A histidine on a loop marks one edge of the binding site on this target, the toxin component of a bacterial toxin-antitoxin system. Beside that loop lie strands bearing both hydrophobic and charged side chains, and the beginning of a helix.

Target sequence: MEKGTPHCKLPVVKDLVRVGQVRATASAYSGARELGINDLAGMCAVVLALTPADFYKSMTTHANHRIWQDVYHARTAIGDQVYLKLTVIDDVLIVSFKEL

Starting binder, 64 residues: SEEYRESAEPLYEIYYDRALKHGIILKKWFEKDGIYYFAFLSDKGDEILPVTEFDEKYGEMLLN

All structures and binding effects here are computed, and none has been tested experimentally.

The binder's first helix supplies most of the starting interface, reaching from the target's His62 across Val95 and Leu93 to Asp90. Its second helix rests against the target loop from Ala63 to Ile67. Each trial edits the running best, initially this design.

Trial 1 makes E3T in the first helix, where Glu3 only grazes the target's His62. The predicted interface is far worse than that of the running best. No reliable bound arrangement emerges, and so slight an original contact does not explain the loss.

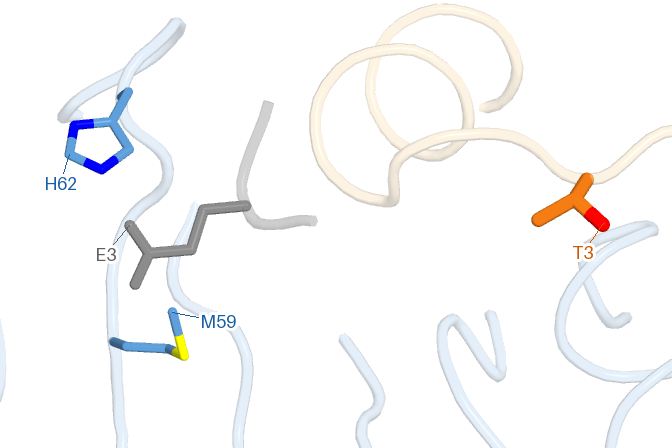
E3T overlaid on the earlier pose near target Met59 and His62, with the old side chain gray, the new one orange and target residues blue. Each close-up shows one of several predicted models, with close polar atoms joined by dashes; only those that persist from model to model count as bonds in the text.

Trial 2 makes E47Q in the binder's third strand, where Glu47 has no lasting target contact. The edit leaves predicted binding about where it was. Gln47 also stays clear of the target, so the charge here probably matters little.

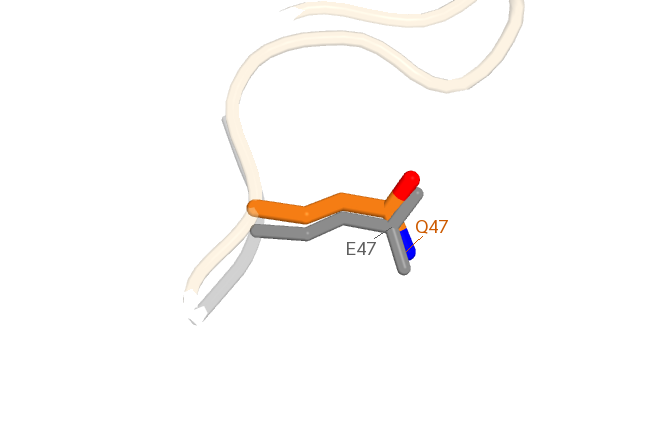
E47Q, with no target residue near enough to draw.

Trial 3 makes S7E+E13Y in the first helix. Ser7 brushes the target's Thr61 and Ala63, while Glu13 touches target Leu93 and holds Arg23 by a salt bridge and a backbone hydrogen bond. Put simply, the pair is predicted to make this binder stick more tightly, and both edits are carried forward.

Glu7 now lies against the target's Thr61 and His62, hydrogen bonding to the histidine and to the backbone of His62 and Ala63. Tyr13 gives up the salt bridge but keeps the other contacts, adding packing on target Thr25 and a hydrogen bond to the Ala26 backbone. Both larger side chains seem to profit from their reach, though this trial cannot divide the credit.

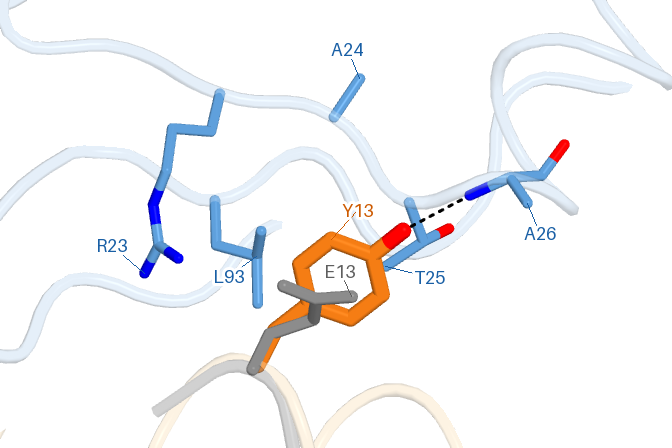
E13Y beside target Arg23, Thr25, Ala26 and Leu93.

Trial 4 makes E6D in the first helix, where Glu6 now barely reaches the target's Lys85. The model suggests that the edit has little effect on recognition, and it is not kept. The shorter Asp6 makes no steady contact, but there is apparently little to lose in this design.

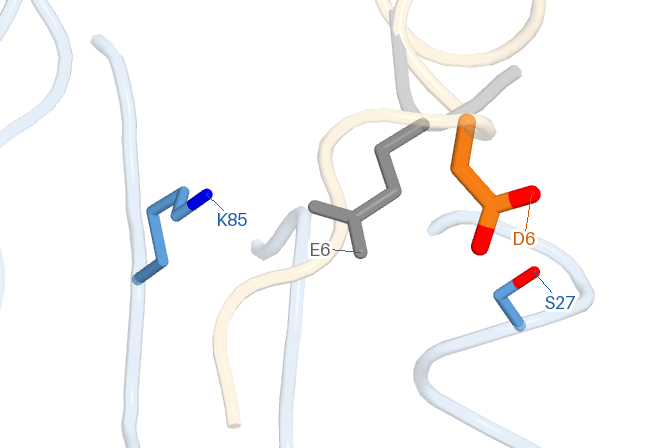
E6D near target Ser27 and Lys85.

Trial 5 makes Y13T, replacing the ring that lies on the target's Thr25 and Leu93. When it is introduced, predicted binding is greatly weakened. Thr13 retains only the Leu93 contact, losing the hydrogen bonds to target Arg23 and Ala26. Threonine is probably too short to span this patch.

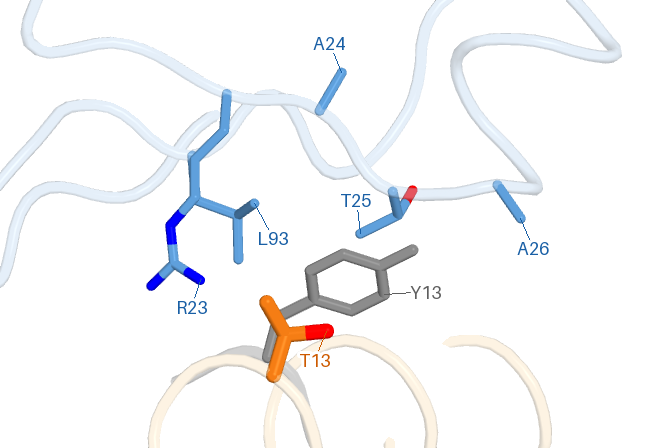
Y13T beside target Arg23, Thr25, Ala26 and Leu93.

Trial 6 makes I14E in the first helix, where Ile14 nestles among the target's Ile67, Thr87 and Leu93. The modeled interface is far poorer than that of the running best. The binder shifts, leaving Glu14 against target Ile67 and Ile89. The likely cost is stripping water from a carboxylate among hydrophobic neighbors.

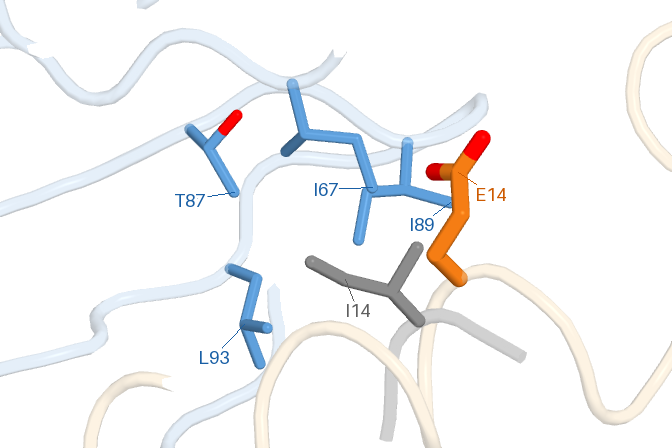
I14E among target Ile67, Thr87, Ile89 and Leu93.

Trial 7 makes D55Y in the second helix, where Asp55 touches the target's Ala63 and Asn64 and hydrogen bonds to the latter. The edit shifts predicted binding unfavorably. Tyr55 rests on target Asn64 without that bond, and the binder's Glu7 loses a hydrogen bond to target His62. The ring may be too bulky to sit beside this loop.

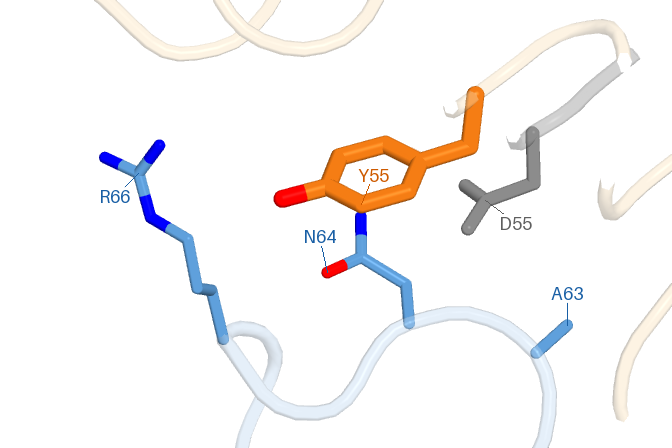
D55Y near target Ala63, Asn64 and Arg66.

Trial 8 makes Y13T+Y15E in the first helix. Tyr13 covers the target's Thr25 and Leu93, while Tyr15 hydrogen bonds to target Asn64 and leans on Ile67. The binder is expected to stick far less tightly, and no convincing complex is found. Y13T is very damaging alone, so the effect of Y15E remains unknown.

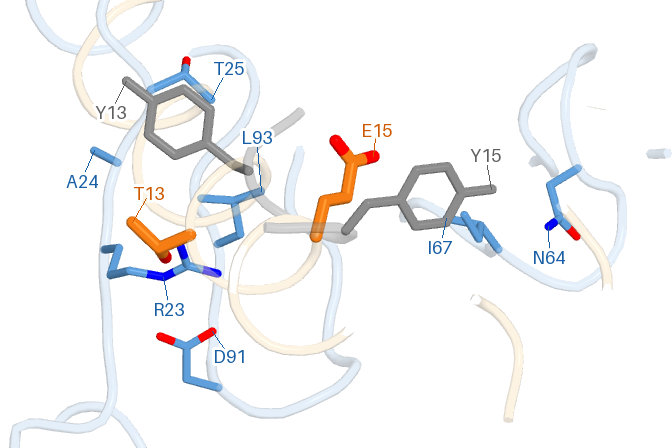
Y13T+Y15E overlaid on the earlier pose near target Arg23, Thr25, Asn64, Ile67 and Leu93.

Trial 9 makes E3S, with Glu3 now resting on the target's His62. The model suggests that recognition is essentially unaffected, and Glu3 stays. Ser3 has no lasting contact, implying that this one is dispensable. Threonine's earlier failure may reflect its branched shape in a helix or the different design it entered.

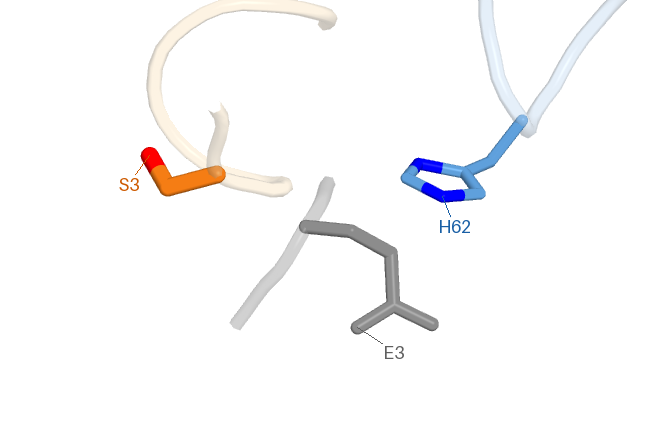
E3S near target His62.

Trial 10 makes E9N+E60W. In the first helix, Glu9 touches the target's Thr25 and hydrogen bonds to Ser27 and the backbone of Ala26 and Ser27. In the second, Glu60 forms a salt bridge with target Arg66. With both edits introduced, predicted binding is sharply weakened, and the binder has no dependable placement. A carboxylate suits the exposed amides at the start of a target helix, but either edit could be responsible.

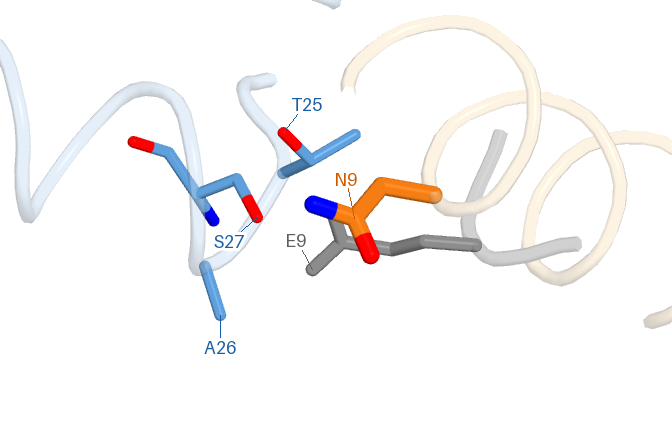
E9N overlaid on the earlier pose near target Thr25, Ala26 and Ser27.

Trial 11 makes N64Q at the binder's last residue, which skims the target's Arg66. The predicted interface is about equal to that of the running best, which stands. Gln64 finds no steady partner, consistent with a chain end that contributes little.

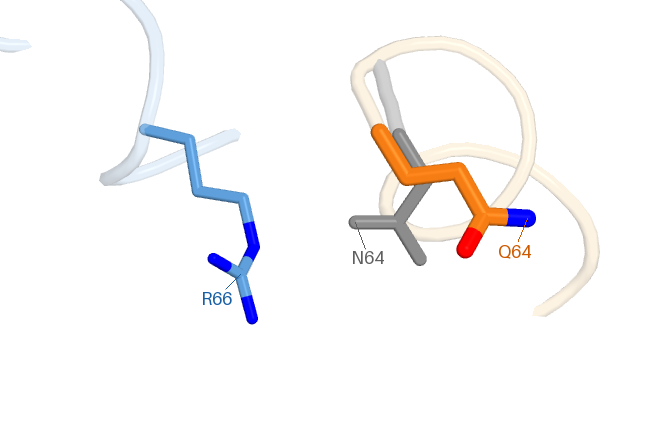
N64Q near target Arg66.

Trial 12 makes E6W+L63Q. Glu6 grazes the target's Lys85, and Leu63 in the second helix lies against target Arg66 and Ile67. The pair shifts predicted binding very unfavorably, leaving no trustworthy complex. Crowding by tryptophan and loss of leucine's hydrophobic packing are both plausible causes.

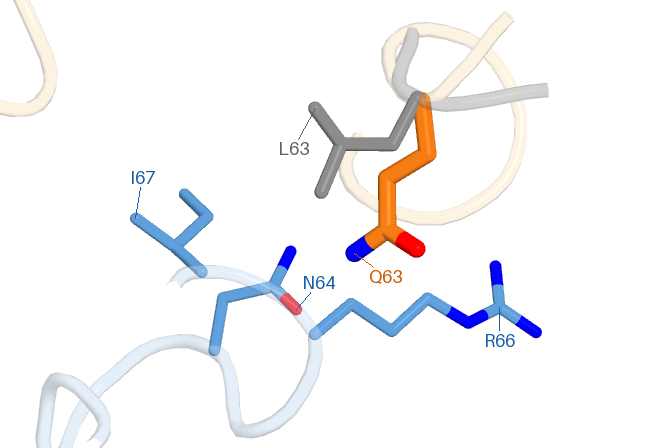
L63Q overlaid on the earlier pose near target Asn64, Arg66 and Ile67.

Trial 13 makes R18Q in the first helix, where Arg18 forms a salt bridge with the target's Asp90. The binder is predicted to stick less tightly. Gln18 still hydrogen bonds to that aspartate, but a neutral amide probably cannot replace the attraction between opposite charges.

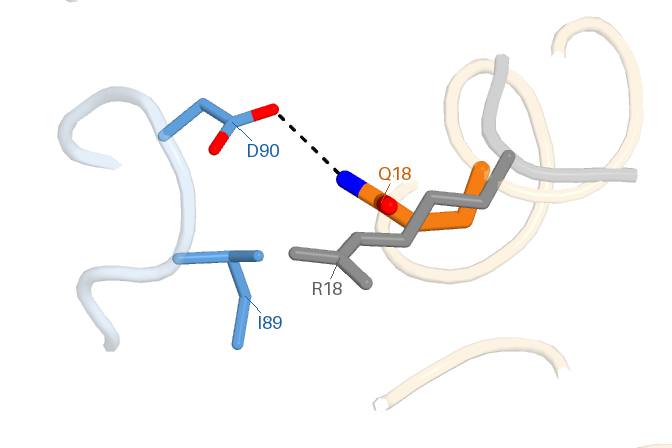
R18Q near target Ile89 and Asp90.

Trial 14 makes E9R+N64D. Glu9 holds the start of the target helix at Ala26 and Ser27, while the binder's Asn64 brushes target Arg66. The model suggests that the pair severely hinders recognition, and it yields no reliable arrangement. A positive charge at the helix's positive end is the likelier culprit, although neither edit is tested alone.

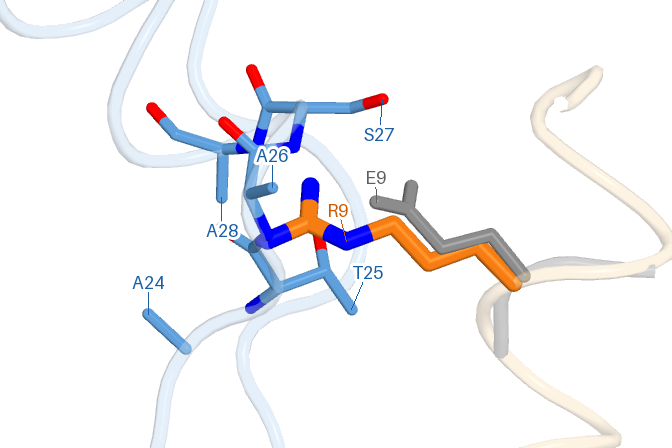
E9R overlaid on the earlier pose near target Thr25, Ala26 and Ser27.

Trial 15 makes P10L in the first helix, where Pro10 touches the target's Val95. When it is introduced, predicted binding is improved, and the edit joins the running best. Leu10 reaches target Gln69 and Thr87 as well as Val95, and the binder's Glu6 engages target Ser96 and Lys98. Leucine probably fills the space better, and it restores a backbone amide hydrogen that may steady the helix.

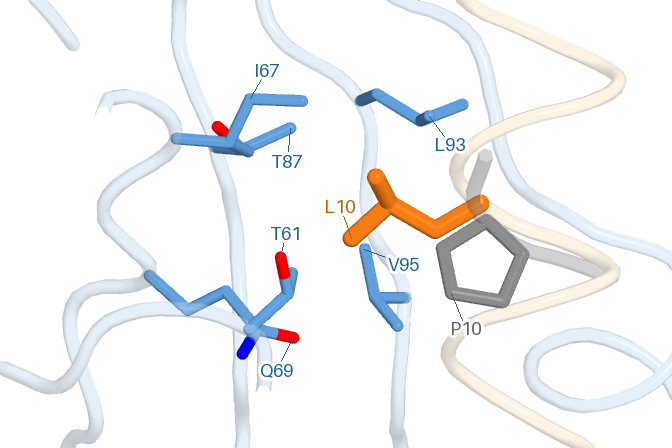
P10L among target Gln69, Thr87, Leu93 and Val95.

Trial 16 makes L10K, replacing the leucine on the target's Gln69, Thr87 and Val95. The computed interface is worse than that of the running best. Lys10 adds a hydrogen bond to target Gln69 and keeps Val95, but loses Thr87. The new bond probably does not repay placing a charge on this largely hydrophobic surface.

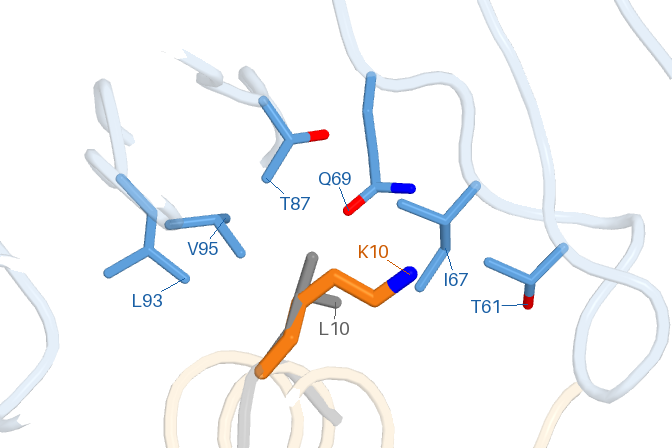
L10K among target Gln69, Thr87, Leu93 and Val95.

Trial 17 makes D55A, removing the carboxylate that sits by the target's Ala63 and hydrogen bonds to its Asn64. The edit leaves predicted binding roughly where it was and is not kept. Ala55 touches only target Ala63, now joined by the binder's Thr52. The hydrogen bond appears dispensable, or offset by this packing.

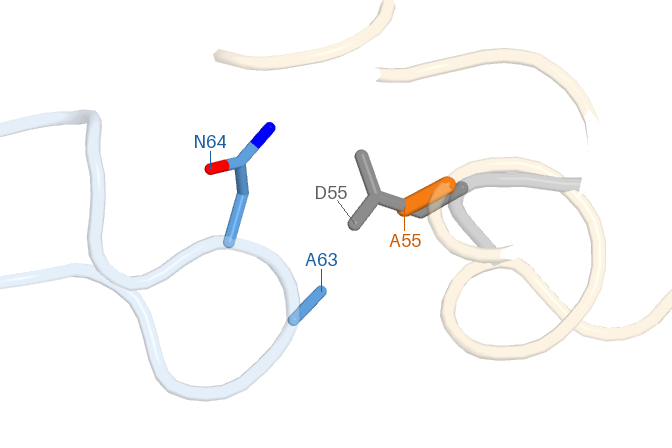
D55A near target Ala63 and Asn64.

Trial 18 makes D55S, replacing the same aspartate beside the target's Ala63 and Asn64. Put simply, the binder is predicted to stick more tightly, and the edit is kept. Ser55 and the binder's Thr52 both touch target Ala63. The binder's Glu7 regains its bond to that residue's backbone, and its Ile14 again meets target Thr87. A small polar side chain may let the binder settle better, though the contacts at position 55 do not explain its advantage over alanine.

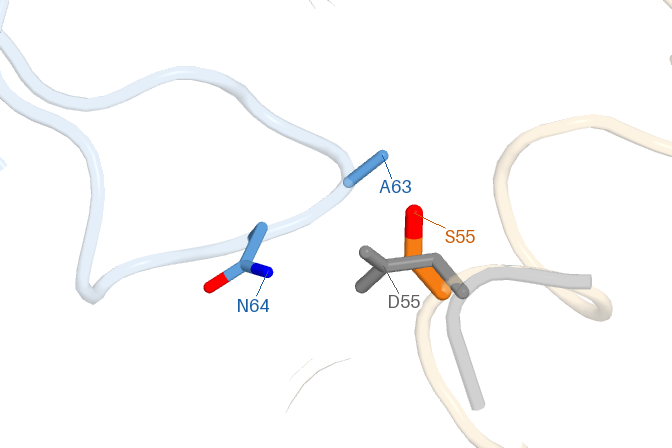
D55S near target Ala63 and Asn64.

The overall best design carries S7E+P10L+E13Y+D55S. Its interface is modeled with confidence, and its predicted binding is far better than that of the start.

Final sequence: SEEYREEAELLYYIYYDRALKHGIILKKWFEKDGIYYFAFLSDKGDEILPVTEFSEKYGEMLLN

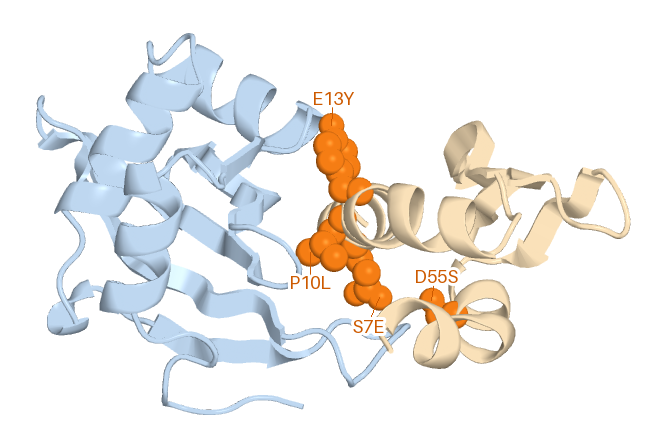
The final complex, with the target pale blue, the binder pale orange and side chains that differ from the start as orange spheres.

The predictions favor a binder whose first helix lays hydrophobic side chains at positions 10 and 14 across the target's strands, with a tyrosine at 13 spanning target Thr25 and Leu93. Around this core, they favor matched polar groups: the binder's Arg18 opposite target Asp90 and, on evidence from paired edits only, Glu7 at the target's His62 loop and Glu9 at the start of its helix. On the second helix, serine is preferred at 55, and Leu63 supplies packing that may be worth preserving. They disfavor charge at binder positions 10 and 14, a short side chain at 13, loss of the positive charge at 18, a bulky ring at 55 and, at least in the starting design, threonine at 3.